The binder covered a largely helical surface of the AP complex sigma subunit from Lygus hesperus, where nonpolar side chains lay among a histidine, an arginine and acidic residues.

Target sequence: MIHFLFIINKHGKIRFTKYYRHKSLTQRRVIEHDVFRNCLAKQHLCMYYDEQLQYRVVYQKFASLFLVIGGDHTIDTFATIGFLHLFVRILSAYFSSVCELDLIYNIHIVHIILDEMLVNG

Starting binder, 91 residues: SKEKDEKIKRLIREAWEIFLRGQDPKEDKAKVNAELQKKIDELEAAIQKSSSALAQAAQEILGIFKALKDNKVPESIRKAFKEQVDDVLNQ

Structure prediction before any mutation:
């Protein structure tokens, strides 16, 4: 099941977070730090598994951003990649060209789009 | 093979039509979802029997069908999904 979705810039700044399962503030900080480190270190990969946290993380670089979905071991990697491709297509249609500034100034619209695509993960 | 690829394309087209029927508020969503699930299962089996580039691309479409089958999907999202389906079908 999907537990979280992040949008991270090339410098590791998280520009968007959505959690689909309850996580304490401490848990969120640990997850976010782990995802940031791994996505920067492994920019040419599309997935990794974190044995310590027990998450499968699927991500895709798009322009200067990383689109990241994480969840438990039941997550289907190809299905998640397909979802990320669809998400990018919708964002591109809405903003004409997806860039970091569009996300920052329109964060509420990104939440609305995701709520229409994902219900509880 | 060509034959396996054409079967996968046919199953994608059929799944798309069933998915659209499930978005019509006049339709019985539970009945249509059962039909869609059966077609999803057929598509998945056909993909697993093939190693073609089409089969790999079709796995992404399959995943989206699984994710959206139970949802009321707004037209803007359905349009974007159709474009992604068409990209695969025109390979």
């Amino acid at each position: 099941m999907i537990h979280f979705l992040f949008i991270i810039n090339k410098h590791g700044k998280i520009r968007f977070t959505k959690y689909y399962r309850h996580k304490s503030l401490t848990q969120r900080r640990v997850i976010e730090h782990d995802v940031f480190r791994n996505c920067l270190a492994k920019q040419h990969l599309c997935m990794y598994y974190d044995e310590q946290l027990q998450y499968r993380v699927v991500y895709q670089k798009f322009a200067s951003l990383f689109l990241v979905i994480g969840g438990d071991h039941t997550i289907d990697t190809f299905a998640t990649i397909g979802f990320l491709h669809l998400f990018v297509r919708i964002l591109s249609a809405y903003f004409s060209s997806v860039c970091e500034l569009d996300l920052i100034y329109n964060i509420h619209i990104v939440h609305i789009i995701l709520d229409e695509m994902l219900v509880n993960g | 093979s060509k034959e396996k690829d054409e079967k996968i394309k046919r199953l994608i087209r059929e799944a798309w039509e069933i998915f659209l029927r499930g978005q019509d508020p006049k339709e019985d969503k539970a009945k249509v979802n059962a039909e869609l699930q059966k077609k999803i299962d057929e598509l998945e089996a056909a993909i697993q029997k093939s190693s073609s580039a089409l089969a790999q691309a079709a796995q992404e479409i399959l995943g989206i069908f699984k994710a959206l089958k139970d949802n009321k999907v707004p037209e803007s999202i359905r349009k974007a999904f159709k474009e992604q389906v068409d990209d695969v079908l025109n390979q």

At the outset, binder helix 3 lay along the target's Phe78, Gly82, His85 and Leu86, while helix 4 reached its Arg89, Ile90, Glu116 and Met117. Every structure here was modeled, and every binding outcome was predicted from it rather than measured. Each variant carried replacements in the binder and was compared with its parent, the best design so far, called the reference.

## Variant 1

Phenylalanine in place of Ile64, alanine in place of Ile77 and leucine in place of Gln84 ranked far lower than the starting design. Ile64 had rested on target Gly82 and Leu86, and Ile77 on target Ile90, Glu116 and Met117. No reliable binding arrangement emerged; enlarging one isoleucine and shortening the other may have spoiled the fit.

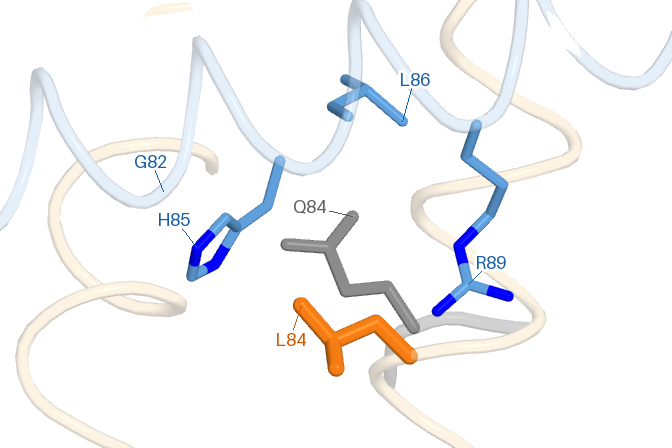
Leucine (orange) in place of Gln84 (gray), overlaid on the reference pose beside target Gly82, His85, Leu86 and Arg89 (blue). In every panel, a dashed line is a polar contact in that particular model; the text follows the consensus of the predictions, so the two can differ.

## Variant 2

Aspartate in place of Glu60, arginine in place of Gly63 and valine in place of Phe81 were computed to be strongly unfavorable. Glu60 had hydrogen-bonded to target His85, and Gly63 had grazed target Ala79. Aspartate might fall short of the histidine, but the complex was too uncertain to tell.

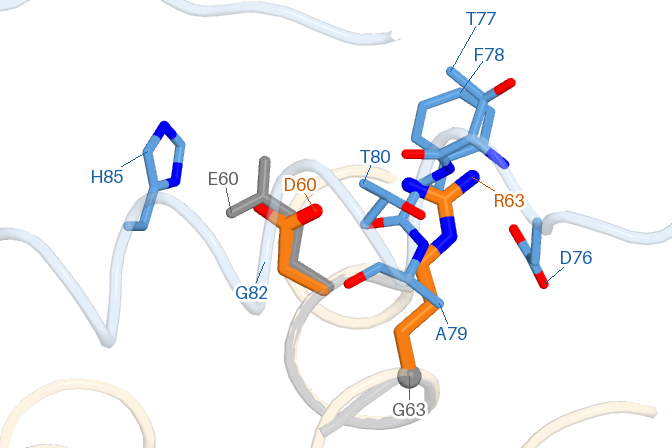
Aspartate and arginine in place of Glu60 and Gly63, overlaid on the reference pose near target Ala79 and His85.

## Variant 3

With valine in place of Glu60, arginine in place of Gly63 and methionine in place of Pro74, predicted affinity was much lower. Pro74 had leaned on target Glu116, but this binder could not be placed reliably. Arg63, shared with the previous variant, was a plausible but unproven cause.

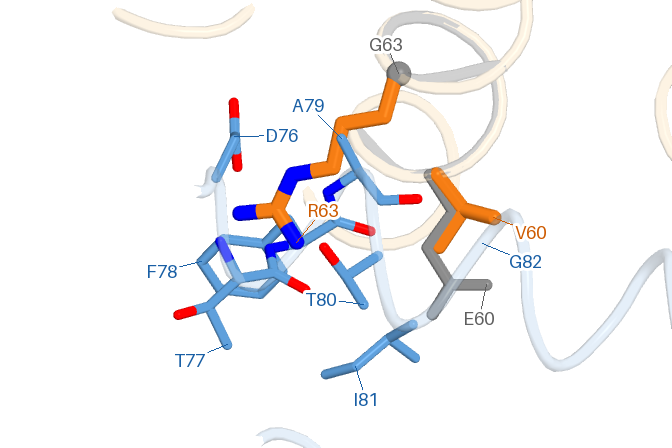
Valine and arginine in place of Glu60 and Gly63, overlaid on the reference pose near target Ala79 and Gly82.

## Variant 4

Methionine in place of Gln59, isoleucine in place of Glu60 and serine in place of Pro74 ranked far higher. Met59 kept the contact with target Phe78, Ile60 lay against target His85 where glutamate had hydrogen-bonded, and Ser74 added a hydrogen bond to target Glu116. Binder Lys66 and Ala67 settled onto target Ala79, although two hydrogen bonds to the target backbone disappeared. Nonpolar cover for the two rings and a polar partner for the carboxylate may both have helped. This variant became the reference.

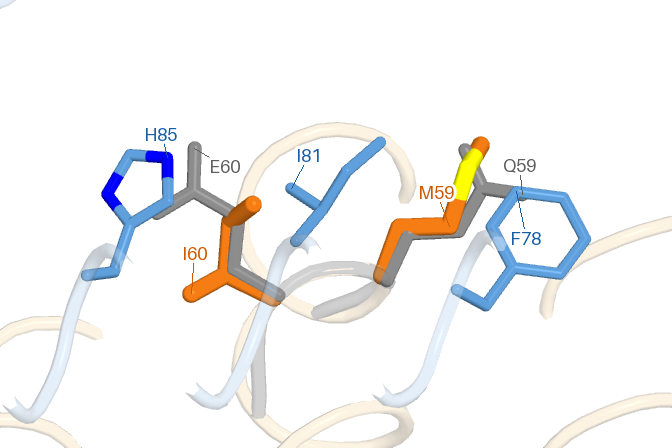
Methionine and isoleucine in place of Gln59 and Glu60 near target Phe78 and His85, with the old binder overlaid on the new pose.

## Variant 5

Phenylalanine in place of Ile60, with valine in place of both Leu68 and Ile77, was predicted to be very harmful. No dependable pose resulted. The valines may have underfilled the patch around target Leu86 and Ile90, or the ring may have crowded target His85.

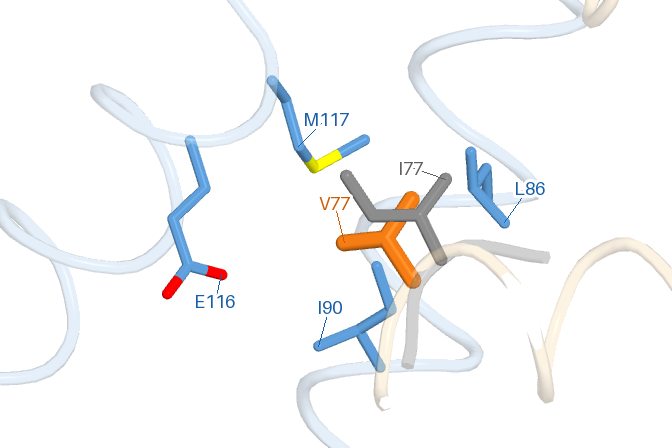
Valine in place of Ile77, with target Leu86, Ile90, Glu116 and Met117.

## Variant 6

Leucine in place of Met59, lysine in place of Ser74 and tyrosine in place of Phe81 lowered predicted affinity sharply. Leu59 lost steady contact with target Phe78, perhaps for lack of reach. Lys74 touched target Glu116 but formed neither serine's hydrogen bond nor a salt bridge, and Tyr81 remained peripheral.

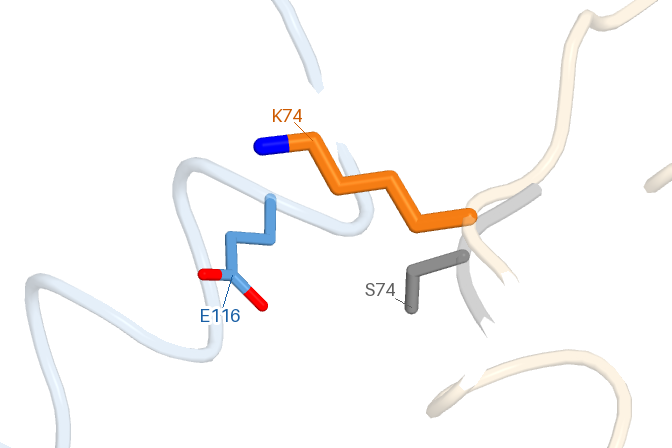
Lysine in place of Ser74, beside target Glu116.

## Variant 7

The variant with tryptophan in place of Glu44 and threonine in place of both Ile60 and Gly63 ranked far lower. Its position on the target was uncertain. Threonine offered less nonpolar surface for target His85, and its branch may have fitted poorly where glycine had skirted target Phe78, Ala79 and Gly82.

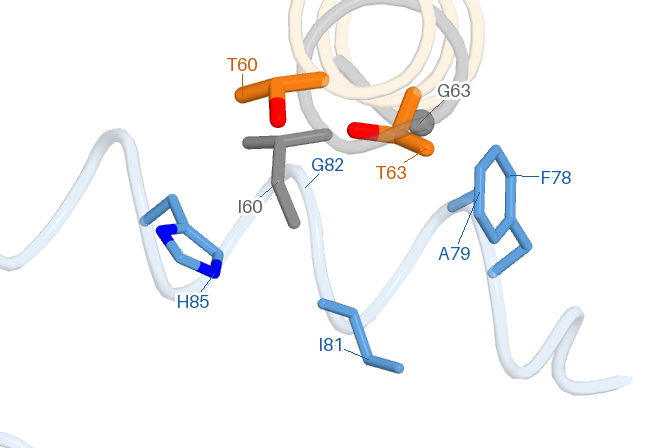
Threonine in place of Ile60 and Gly63, with target Phe78, Ala79, Gly82 and His85.

## Variant 8

Isoleucine in place of Leu68 and leucine in place of Ile77 were computed to be highly unfavorable. Leu77 kept target Met117 but exchanged target Ile90 and Glu116 for Leu86, while Ile68 made no lasting contact. Binder Ser76 gained a hydrogen bond to target Glu116. Because the replacements were isomers, side-chain shape appeared to matter.

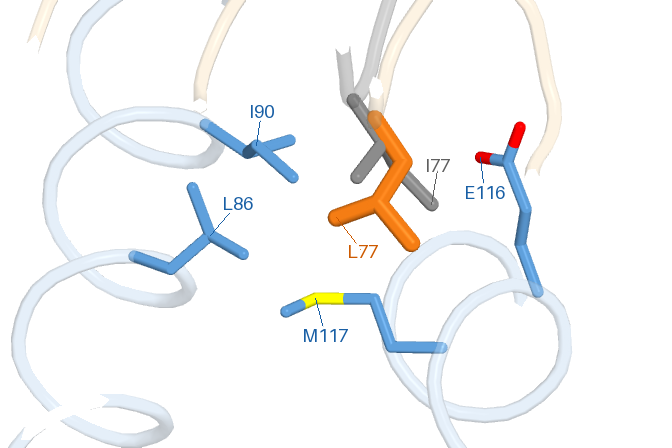
Leucine in place of Ile77, with target Leu86, Ile90, Glu116 and Met117.

## Variant 9

Tyrosine in place of Gly63 and leucine in place of Lys66 left predicted affinity about the same. Tyr63 reached target Phe78 and Ile81, so a large residue could fit here. However, Lys66's salt bridge to target Asp76 vanished, as did several contacts, including binder Met59's with target Phe78. Gains and losses may have canceled, and the reference stood.

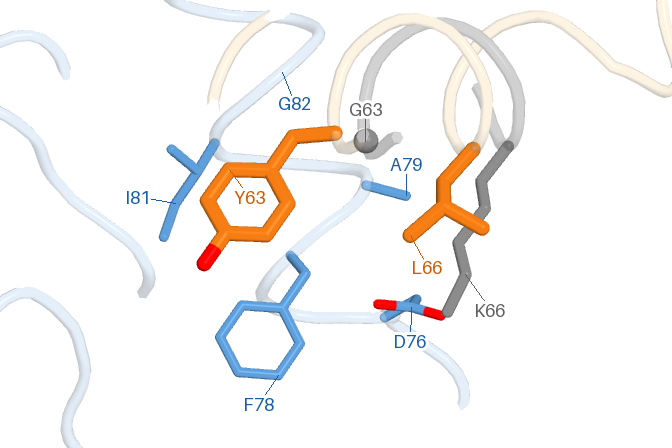
Tyrosine and leucine in place of Gly63 and Lys66, with target Asp76, Phe78, Ala79 and Ile81.

## Variant 10

Valine in place of Ile77, leucine in place of Ala80 and glycine in place of Gln84 were predicted to be very harmful. Leu80 gained target Ala93, but Val77 retained only target Ile90. Gly84 scarcely reached target Arg89, which also lost its salt bridge with binder Glu83. Glycine may additionally have loosened helix 4.

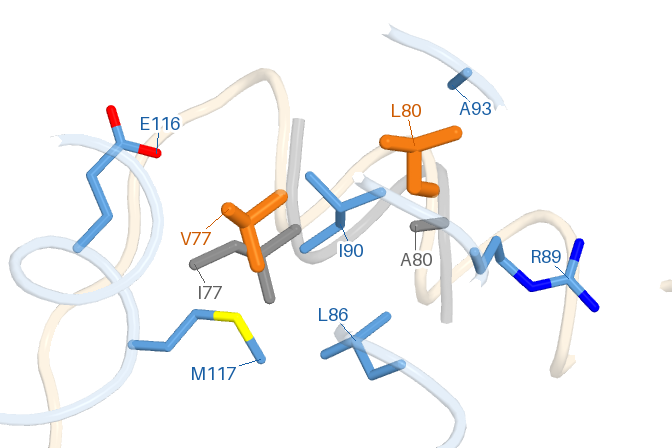
Valine and leucine in place of Ile77 and Ala80, with target Arg89, Ile90, Ala93 and Met117.

## Variant 11

With proline in place of both Ile64 and Ser76, and histidine in place of Ile77, the design ranked far lower. No trustworthy complex was obtained. Proline lacks the backbone hydrogen-bond donor that helices use, and histidine probably suited the nonpolar site around target Ile90 and Met117 poorly.

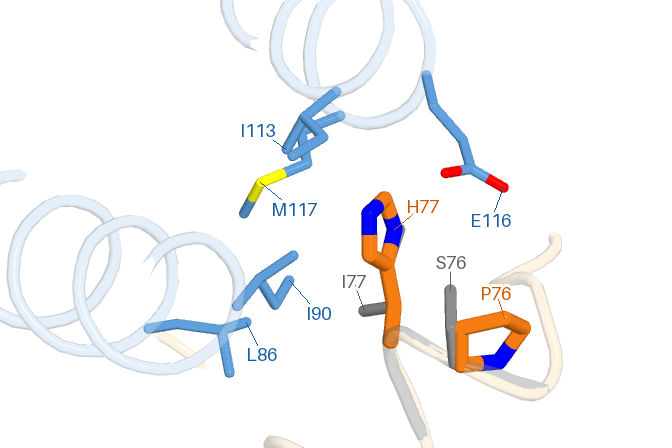
Proline and histidine in place of Ser76 and Ile77, overlaid on the reference pose near target Ile90, Glu116 and Met117.

## Variant 12

With valine in place of Ala80 and methionine in place of Gln84, predicted affinity was higher. Val80 added target Leu86 to its contacts with Arg89 and Ile90, and Met84 stretched across target His85, Leu86 and Arg89. Fuller nonpolar packing apparently outweighed the loss of binder Glu83's salt bridge to that arginine. Both replacements entered the reference.

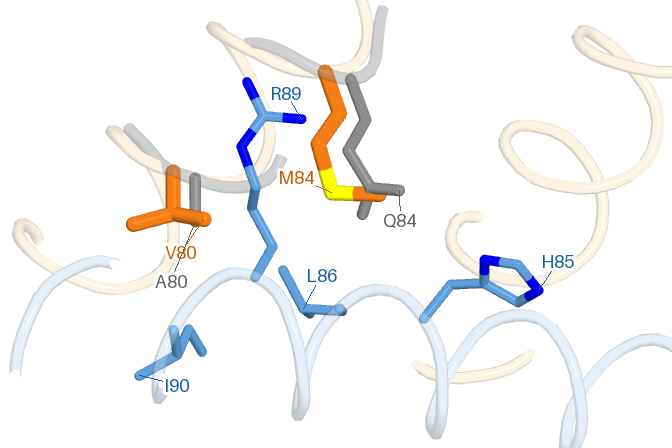
Valine and methionine in place of Ala80 and Gln84, with target His85, Leu86, Arg89 and Ile90.

## Variant 13

Tyrosine in place of Lys66 and phenylalanine in place of Val80 were predicted to be harmless but no real help. Phe80 kept target Ile90 and traded target Leu86 and Arg89 for Ala93. The salt bridge to target Asp76 disappeared while binder Glu83's returned, suggesting an even exchange. Neither replacement was kept.

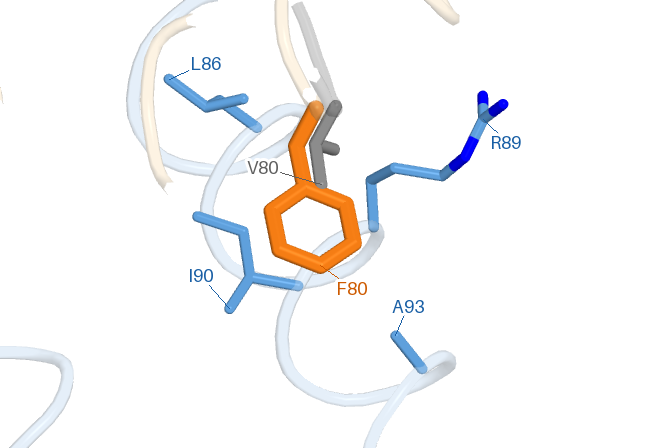
Phenylalanine in place of Val80, with target Leu86, Arg89, Ile90 and Ala93.

## Variant 14

Phenylalanine in place of Lys66, threonine in place of Ser74 and arginine in place of Met84 were computed to be strongly unfavorable. The new contacts could not be established. Arg84 would have brought positive charge beside target Arg89, where methionine had packed, so repulsion was one possibility.

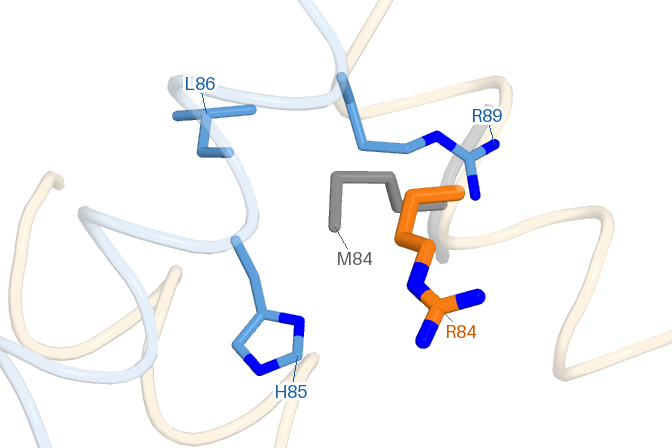
Arginine in place of Met84, with target His85, Leu86 and Arg89.

## Variant 15

Alanine in place of Gly63 and arginine in place of Glu83 ranked about level with the reference, which was retained. Binder Leu62, Ala63 and Lys66 gained contact with target Phe78. That packing may have been offset by Arg83's like charge near target Arg89 and the lost salt bridge to target Asp76.

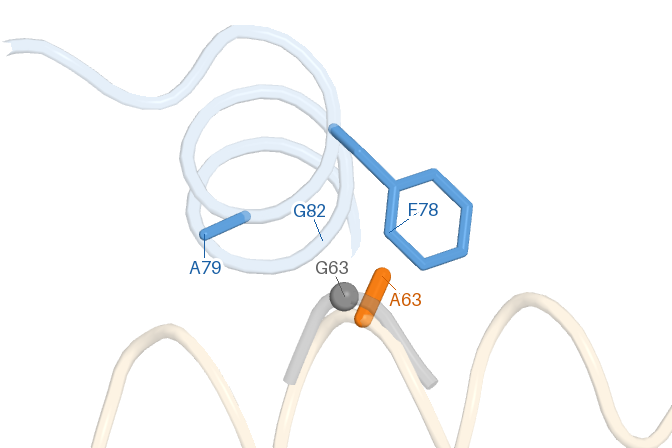
Alanine in place of Gly63, with target Phe78, Ala79 and Gly82.

## Variant 16

Tyrosine in place of both Met59 and Ile64, with serine in place of Ile60, gave much lower predicted affinity. Tyr59 still met target Phe78, but Ser60 no longer covered target His85, and Tyr64 lost target Gly82. Contacts shifted elsewhere too, with binder Ile77 leaving target Met117, suggesting that the helices sat differently.

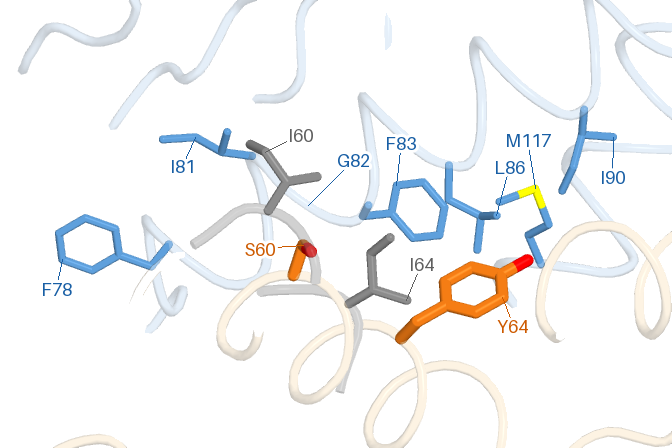
Serine and tyrosine in place of Ile60 and Ile64, with target Gly82, Phe83 and Leu86.

## Variant 17

Leucine in place of Ile18, methionine in place of Glu44 and serine in place of Asn71 were predicted to be helpful. From helix 2, Met44 pressed against target Phe78, which glutamate had only brushed. Binder positions 18 and 71 had no stable target contact before or after. Nonpolar cover for the ring was the likeliest explanation, though no variant isolated it. All three replacements were kept.

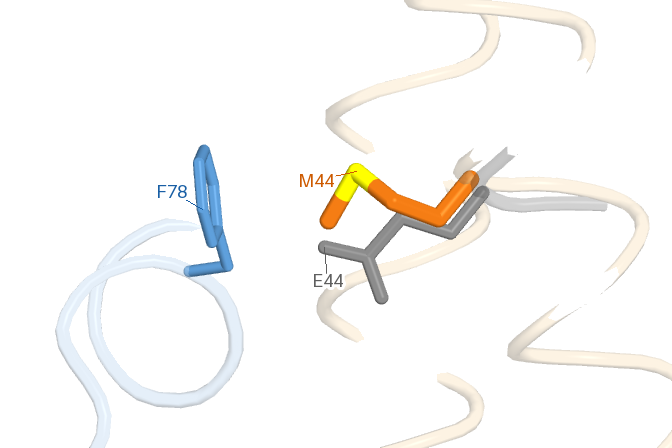
Methionine in place of Glu44, beside target Phe78.

## The resulting design

Variant 17 was the best overall and ranked far higher than the start, combining its replacements with those of variants 4 and 12.

Final sequence: SKEKDEKIKRLIREAWELFLRGQDPKEDKAKVNAELQKKIDELMAAIQKSSSALAQAAMIILGIFKALKDSKVSESIRKVFKEMVDDVLNQ

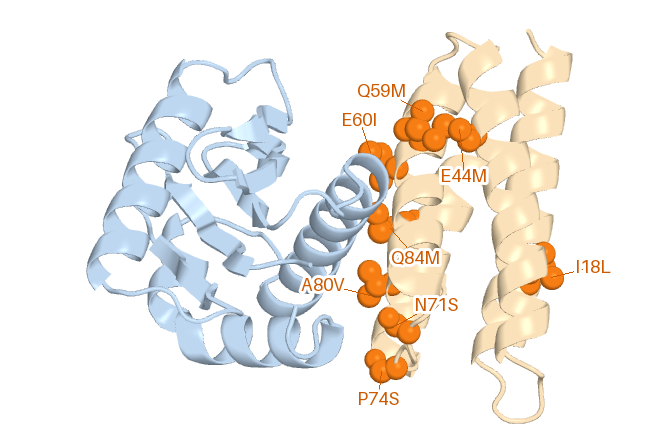
The final complex, with the target pale blue, the binder pale orange and the changed side chains as orange spheres.

The predictions favored a binder with a nonpolar, largely aliphatic face. Met44 and Met59 covered target Phe78, Ile60 met target His85, and Ile64 fitted over target Gly82 and Leu86. On helix 4, Ile77 spanned target Ile90, Glu116 and Met117, while Val80 and Met84 shared target Leu86 and Arg89. Polar partners completed the interface: binder Lys66, Ser74 and Asp87 paired with target Asp76, Glu116 and Arg89, respectively.

Binder positions 63, 66, 80 and 83 tolerated some change. By contrast, every variant that replaced Ile60, Ile64 or Ile77 ranked far lower, as did those with helical prolines, arginine at 63, or glycine or arginine at 84. Because replacements always came in groups, these cautions are inferences, but the predictions favored keeping the three isoleucines and extending nonpolar packing around them.